Designing a minibinder against Agaribacter gluconokinase

The target is gluconokinase from Agaribacter, with the sequence: MSDLTSKQTRLIVIMGVSGTGKSTLAENIAQRCQAVFVDADDFHSTQAKQMMSDGIPLTDDIRDQWILRLNAHIHTLLKNQQQCVVAYSGLISRQRKAVAACCDTSLSFLLDVSFDTLEKRLINRINAKQHFFNPALLQSQFDSFNPIGKDENITVLDGELSLDILVNQVLDSVNKA

The starting minibinder is: MRRREETPPFRMLYAMALEAILVRTGGDAEAVRARMRRLLREARRLRTDEDVDRLFRREARRLR

The predicted pose of the binder on its target:
Amino acid sequence: MSDLTSKQTRLIVIMGVSGTGKSTLAENIAQRCQAVFVDADDFHSTQAKQMMSDGIPLTDDIRDQWILRLNAHIHTLLKNQQQCVVAYSGLISRQRKAVAACCDTSLSFLLDVSFDTLEKRLINRINAKQHFFNPALLQSQFDSFNPIGKDENITVLDGELSLDILVNQVLDSVNKA
Amino acid sequence: MRRREETPPFRMLYAMALEAILVRTGGDAEAVRARMRRLLREARRLRTDEDVDRLFRREARRLR
Repeated sequence: MSDLTSKQTRLIVIMGVSGTGKSTLAENIAQRCQAVFVDADDFHSTQAKQMMSDGIPLTDDIRDQWILRLNAHIHTLLKNQQQCVVAYSGLISRQRKAVAACCDTSLSFLLDVSFDTLEKRLINRINAKQHFFNPALLQSQFDSFNPIGKDENITVLDGELSLDILVNQVLDSVNKA
Repeated sequence: MRRREETPPFRMLYAMALEAILVRTGGDAEAVRARMRRLLREARRLRTDEDVDRLFRREARRLR
């Protein structure tokens, strides 16, 4: 069977807030399909990381440049006949649309988990200091959050399911596209 | 039927408020959980998504 990334679906976007497991899911899908895993968090510039460390709020231009760098990488992979699976938080509507638009055959998924799972994972991450703890950046993202609308073409996945089941659900959706 | 809190958009808003409050307060997990559970109960009584959004954004800001 030809893989999902060779002919029709070339970009898979896995979205979710902190604590949903989006990066783990995206990486495993990429391994199954011999696609490239792309983590959006890797595309913050050194300048942006320094500003966050110094407590300086990022500007709209710097946030937009983050997405431009991500999308430039996606375009390079696609031009090189590679397929990719992107883990991206998906909080801001214009950014969601820009990432999905990198490929006209993209499919987007939102990984959803219960309140108890969210609380447990977020509290554990804060206690382990595994987050950037810049209040100005978090407040700006929160103020900019755009709920996903009914008219957006995003498939919701039950993040309480096992990883293997979730990977198969994504691949089944890709094969039916 | 009250299905709002079962929707992905609501859970995303809840998670963002939780993270913001945890970061602002330095992470007293039990106090933050109690506050978030109270906010969830209040949100269930609100009629519009805009009112829920306003509630969570306001409460996330009040600690700092």

All structures and outcomes below are computational predictions, and none has been checked by experiment.

The first trial, M16L, is predicted to be neutral. Met16, in the binder's first helix, packs against target Leu91, Phe142 and Phe145. The shorter leucine keeps both phenylalanines but loses Leu91, at little apparent cost. The starting design remains the running best.

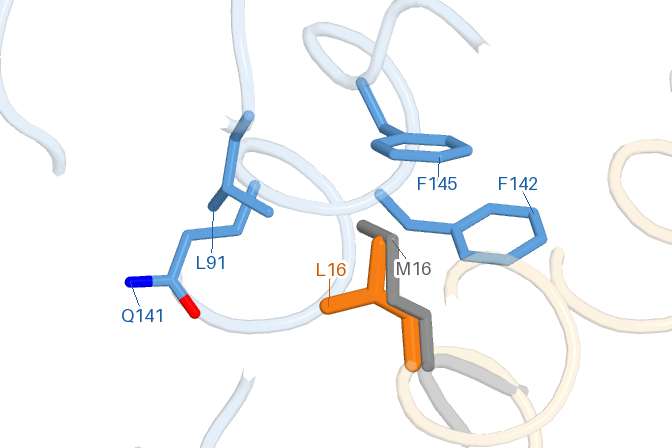
M16L beside target Leu91, Phe142 and Phe145, with the old side chain gray, the new one orange and target residues blue. Only one of the repeated predictions is pictured each time, with dashes for its possible hydrogen bonds; a bond that most other predictions lack is treated as absent in the text.

M12I+L40R is predicted to bind worse. Binder Met12 lies against target Val17, Leu110, Phe145 and Ile148, while Leu40, in the second helix, rests on target Phe115. The variant has no reliable pose. Branching near the backbone at 12 or charge at 40 could disturb these nonpolar contacts, but the effects cannot be separated.

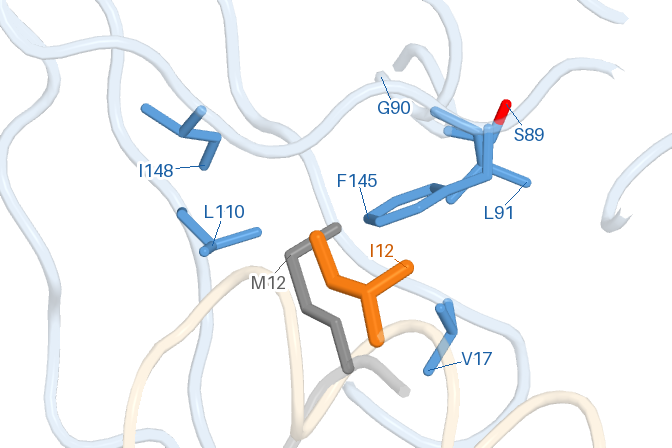
M12I near target Val17, Leu110, Phe145 and Ile148.

M36R gives a predicted loss. Met36, in the binder's second helix, only grazes target Glu119. Arginine might seem suited to that acidic neighbor, but the variant cannot be placed with confidence, and the contacts do not explain why.

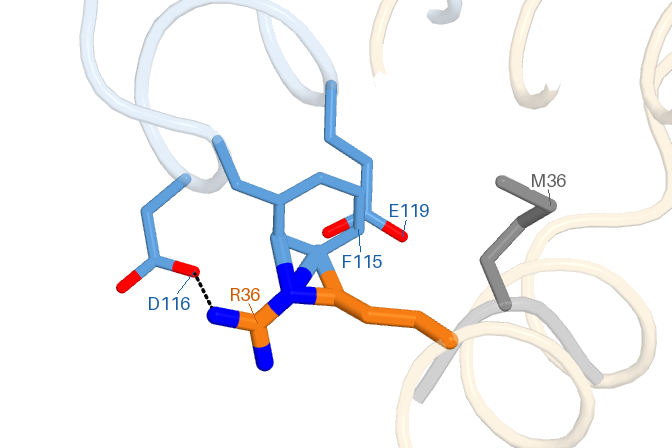
M36R near target Phe115, Asp116 and Glu119.

With R37L+R57M, predicted affinity is lower. Binder Arg37 forms salt bridges with target Asp116 and Glu119. Arg57, in the third helix, packs on target Phe142 and hydrogen-bonds to the backbone of Phe142 and Phe145. The nonpolar replacements cannot supply those polar bonds, so either edit may account for the loss and the uncertain pose.

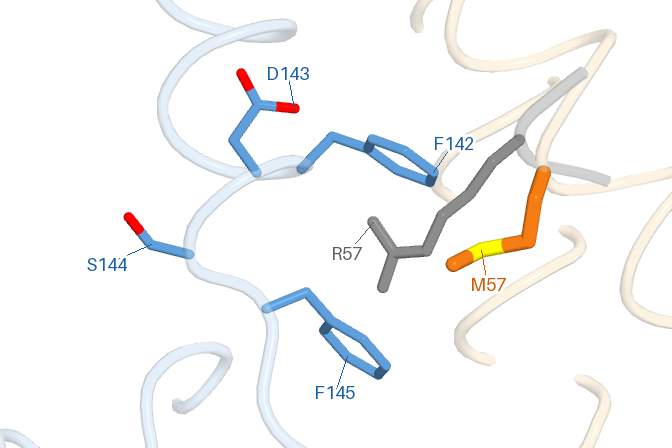
R57M near target Phe142, Asp143 and Phe145.

R11E is predicted to be deleterious. Binder Arg11 lies against target Phe115 and forms a salt bridge with Asp112. No dependable pose emerges for the variant, probably because glutamate turns that attraction into repulsion.

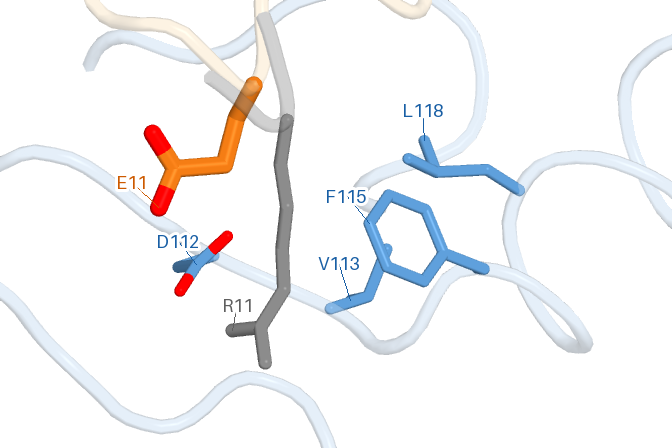
R11E overlaid on the earlier design's pose, near target Asp112 and Phe115.

M12F ranks about the same as the running best. The ring keeps target Val17, Leu110 and Phe145 and exchanges Ile148 for Leu91, suggesting room for a bulky hydrophobe. Elsewhere, binder Leu13 and Ala17 lose target Phe142, and binder Tyr14 loses its hydrogen bond to target Glu119. The edit is not kept.

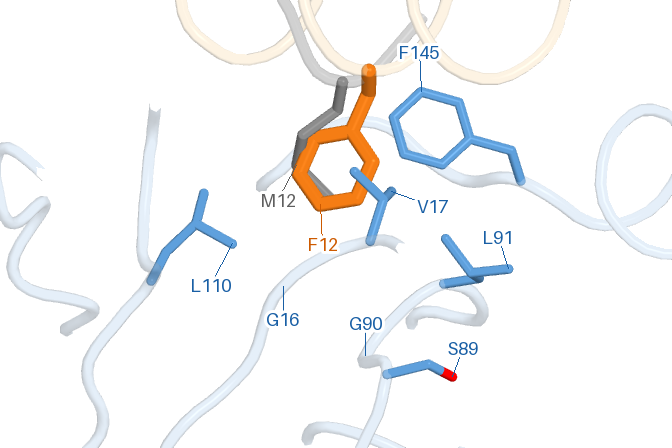
M12F among target Val17, Leu91, Leu110 and Phe145.

A15P ranks worse. Binder Ala15 fits against target Val17 and Leu118 from within the first helix. Proline lacks the amide hydrogen needed for helical hydrogen bonding and may distort this central segment, consistent with the variant's poorly defined pose.

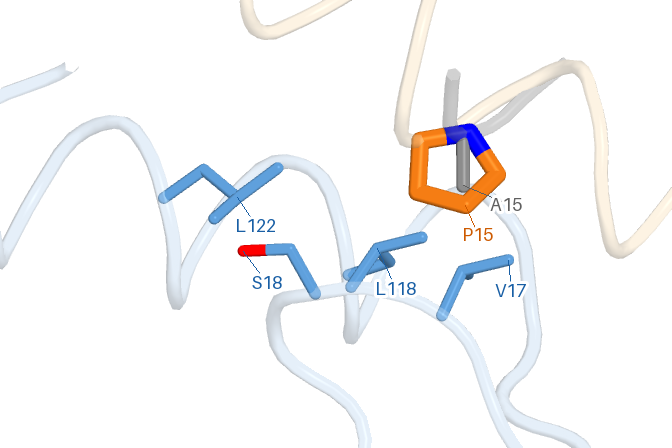
A15P beside target Val17 and Leu118.

Y14D is predicted to bind worse. Binder Tyr14 packs against target Phe115 and Glu119 and hydrogen-bonds to the latter. Aspartate removes the ring and brings negative charge toward the glutamate, which may be why the variant has no trustworthy placement.

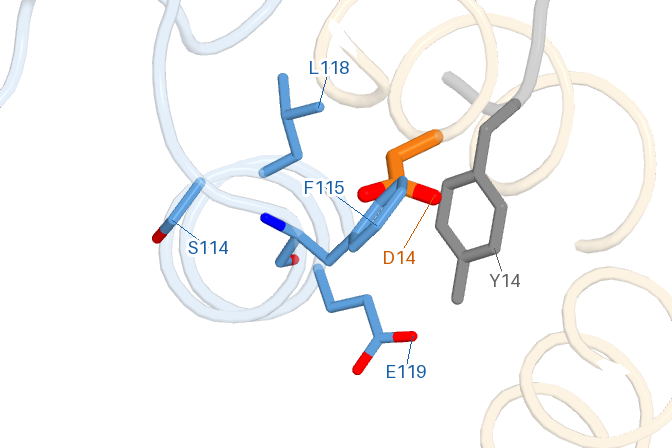
Y14D overlaid on the earlier design's pose, near target Phe115 and Glu119.

L13M brings a predicted gain. Like leucine, methionine at binder position 13 contacts target Phe142 and Phe145, but new packing appears elsewhere: binder Pro9, Ala20 and Phe56 meet target Pro147, Pro135 and Phe142, respectively. Binder Arg11 stops packing on target Asp112, Ala17 leaves target Phe142, and Arg33 loses its salt bridge to target Glu119. The flexible methionine perhaps lets the helices settle more favorably. This becomes the running best, and subsequent trials carry Met13.

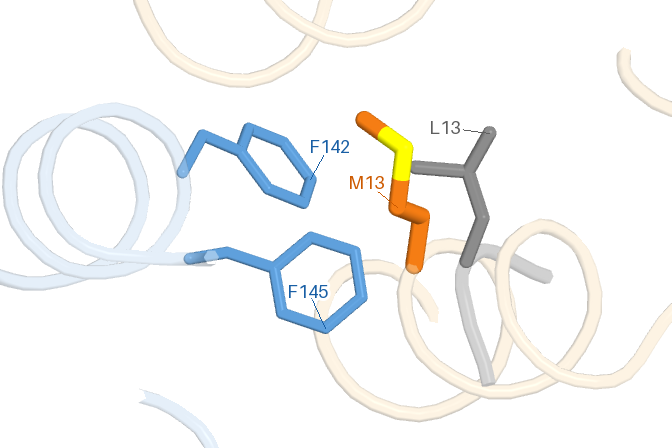
L13M against target Phe142 and Phe145.

For P9L+V32A, predicted affinity is lower. Leucine at binder position 9 retains proline's contacts with target Phe145 and Pro147, and neither residue at 32 touches the target steadily. Although binder Arg33 regains its salt bridge, Met13 loses target Phe145, and Met16 loses target Leu91 and Gln141. This looser packing may explain the result, but either edit could be responsible.

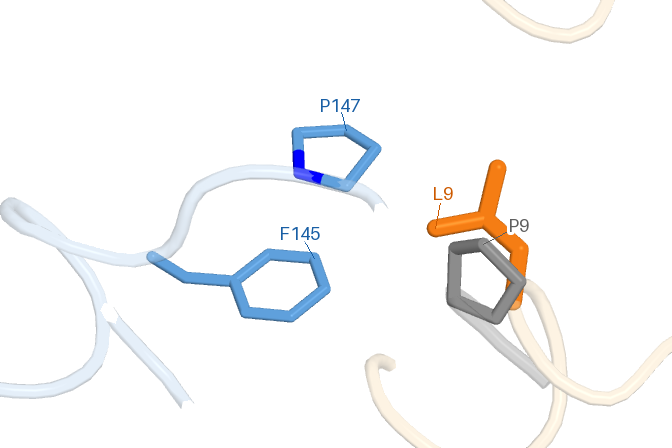
P9L beside target Phe145 and Pro147.

M16L, now made alongside Met13, gives a large predicted loss. In the running best, binder Met16 spans target Leu91, Gln141, Phe142 and Phe145, whereas the leucine variant has no convincing pose. The same edit was neutral beside Leu13, so the value of methionine's reach seems to depend on its neighbors.

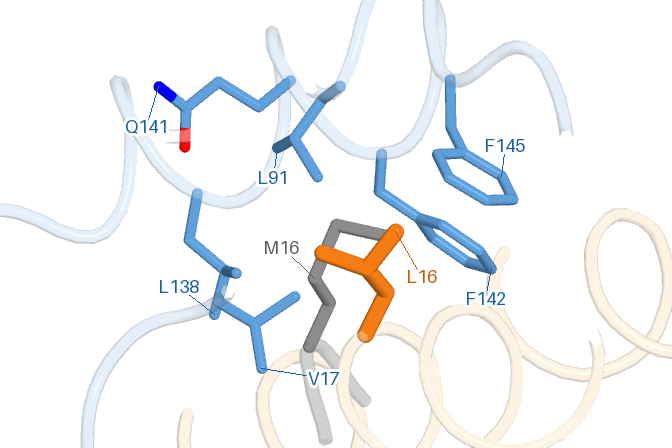
M16L near target Leu91, Gln141, Phe142 and Phe145.

M12Q+M36R ranks far worse. Binder Met12 packs on target Val17, Leu110 and Phe145, and Met36 still only brushes target Glu119. Glutamine brings a polar amide to a greasy patch, and M36R has already fared poorly in the starting design. With no reliable pose, the contribution of each is unclear.

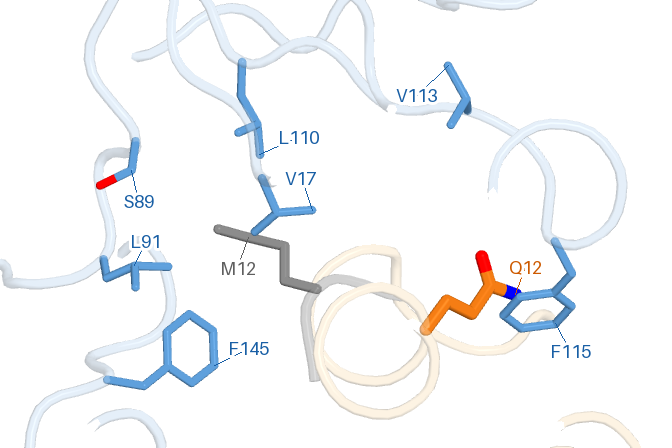
M12Q overlaid on the earlier design's pose, near target Val17, Leu110 and Phe145.

M12Q alone is predicted to bind worse, though less severely than the pair. Binder Gln12 keeps target Phe145, packs on Ile148 and hydrogen-bonds to its backbone, but abandons Val17 and Leu110. Among other shifts, binder Ala20 and Phe56 lose their recently gained contacts, and Arg57 trades a salt bridge with target Asp143 for a hydrogen bond to the Phe145 backbone. The new bonds apparently do not repay the lost contacts.

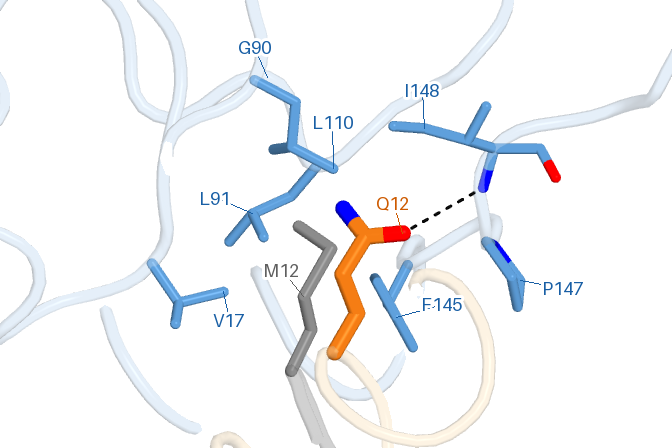
M12Q among target Val17, Leu110, Phe145 and Ile148.

M12Q+M16L is also predicted to be deleterious. Binder Gln12 again bonds to the backbone of target Ile148 and loses Val17 and Leu110. Leu16 holds target Leu91, Phe142 and Phe145 but misses Gln141. Farther along the helix, binder Glu19 and Val23 gain packing while Ala20 loses it. The pair fares less badly than M16L alone on this running best, so the effects do not simply add.

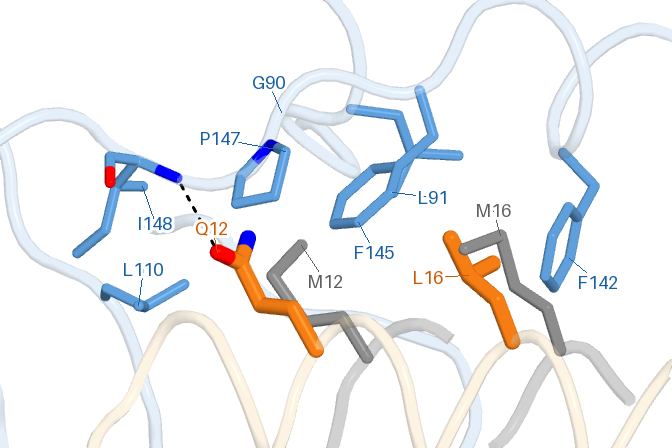
M12Q+M16L near target Leu91, Leu110, Phe142, Phe145 and Ile148.

With L18A+E19S, predicted affinity is far lower. Binder Leu18 covers target Leu118, Glu119 and Leu122, while Glu19 hydrogen-bonds to target Ser18 and packs on Phe133. Shortening both side chains probably hollows out this part of the interface, and the pose becomes uncertain. Neither edit is tested alone.

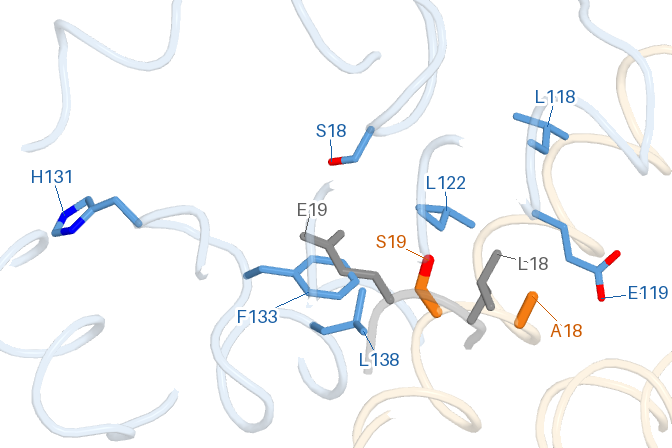
L18A+E19S near target Ser18, Leu118, Leu122 and Phe133.

R35F+M36R is predicted to bind far better. Where binder Met36 scarcely reached target Glu119, Arg36 packs on Phe115 and forms salt bridges with Asp116 and Glu119. Binder Tyr14 and Val32 also gain packing on target Glu119, while Glu5, Ala20 and Arg57 each give up an interaction. Position 35 makes no steady target contact before or after. Since M36R fared poorly in both earlier settings, arginine alone cannot take the credit. Phe35 may help indirectly, perhaps by removing a neighboring positive charge or adjusting the helix. Both edits are kept.

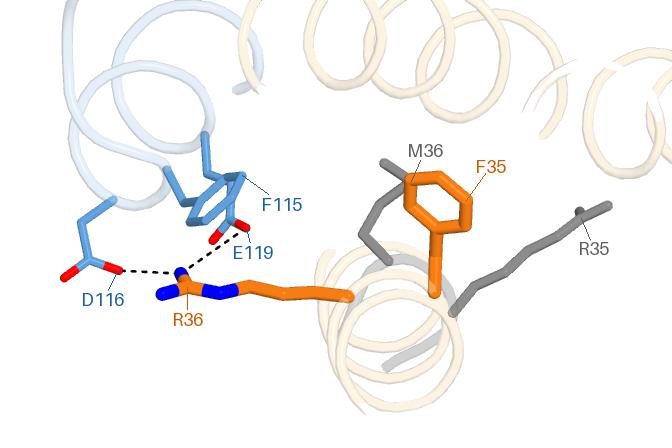
R35F+M36R near target Phe115, Asp116 and Glu119.

The best design overall is L13M+R35F+M36R, which ranks far better than the start and has a confidently predicted interface. Its sequence is: MRRREETPPFRMMYAMALEAILVRTGGDAEAVRAFRRRLLREARRLRTDEDVDRLFRREARRLR

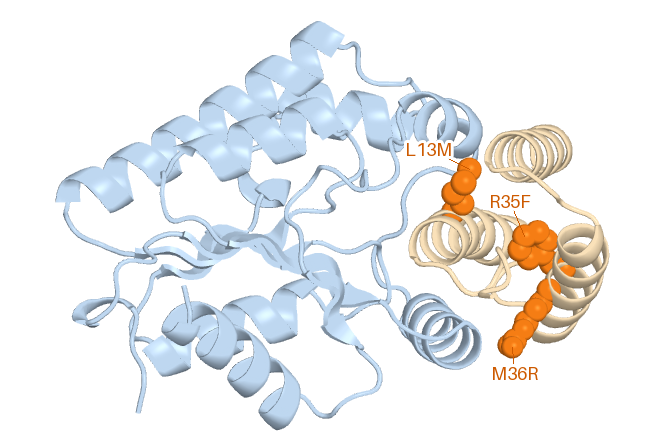
The final complex, with the target pale blue, the binder pale orange and side chains that differ from the start as orange spheres.

For this target, the predictions favor an unbroken first helix presenting hydrophobic side chains. Binder position 12 suits methionine against target Val17, Leu110 and Phe145, with phenylalanine tolerated in the starting design. Methionines at 13 and 16 work well together on target Phe142 and Phe145. Small Ala15 fits by target Val17 and Leu118, and Leu18 and Glu19 are best kept as a pair.

Around target Phe115, the predictions favor packing combined with partners for the nearby acids: binder Arg11 for target Asp112, Tyr14 for Glu119, and Arg36, accompanied by Phe35, for Asp116 and Glu119. They disfavor acidic residues at binder positions 11 and 14, glutamine at 12, proline at 15, leucine at 16 beside Met13, and the joint removal of Arg37 and Arg57.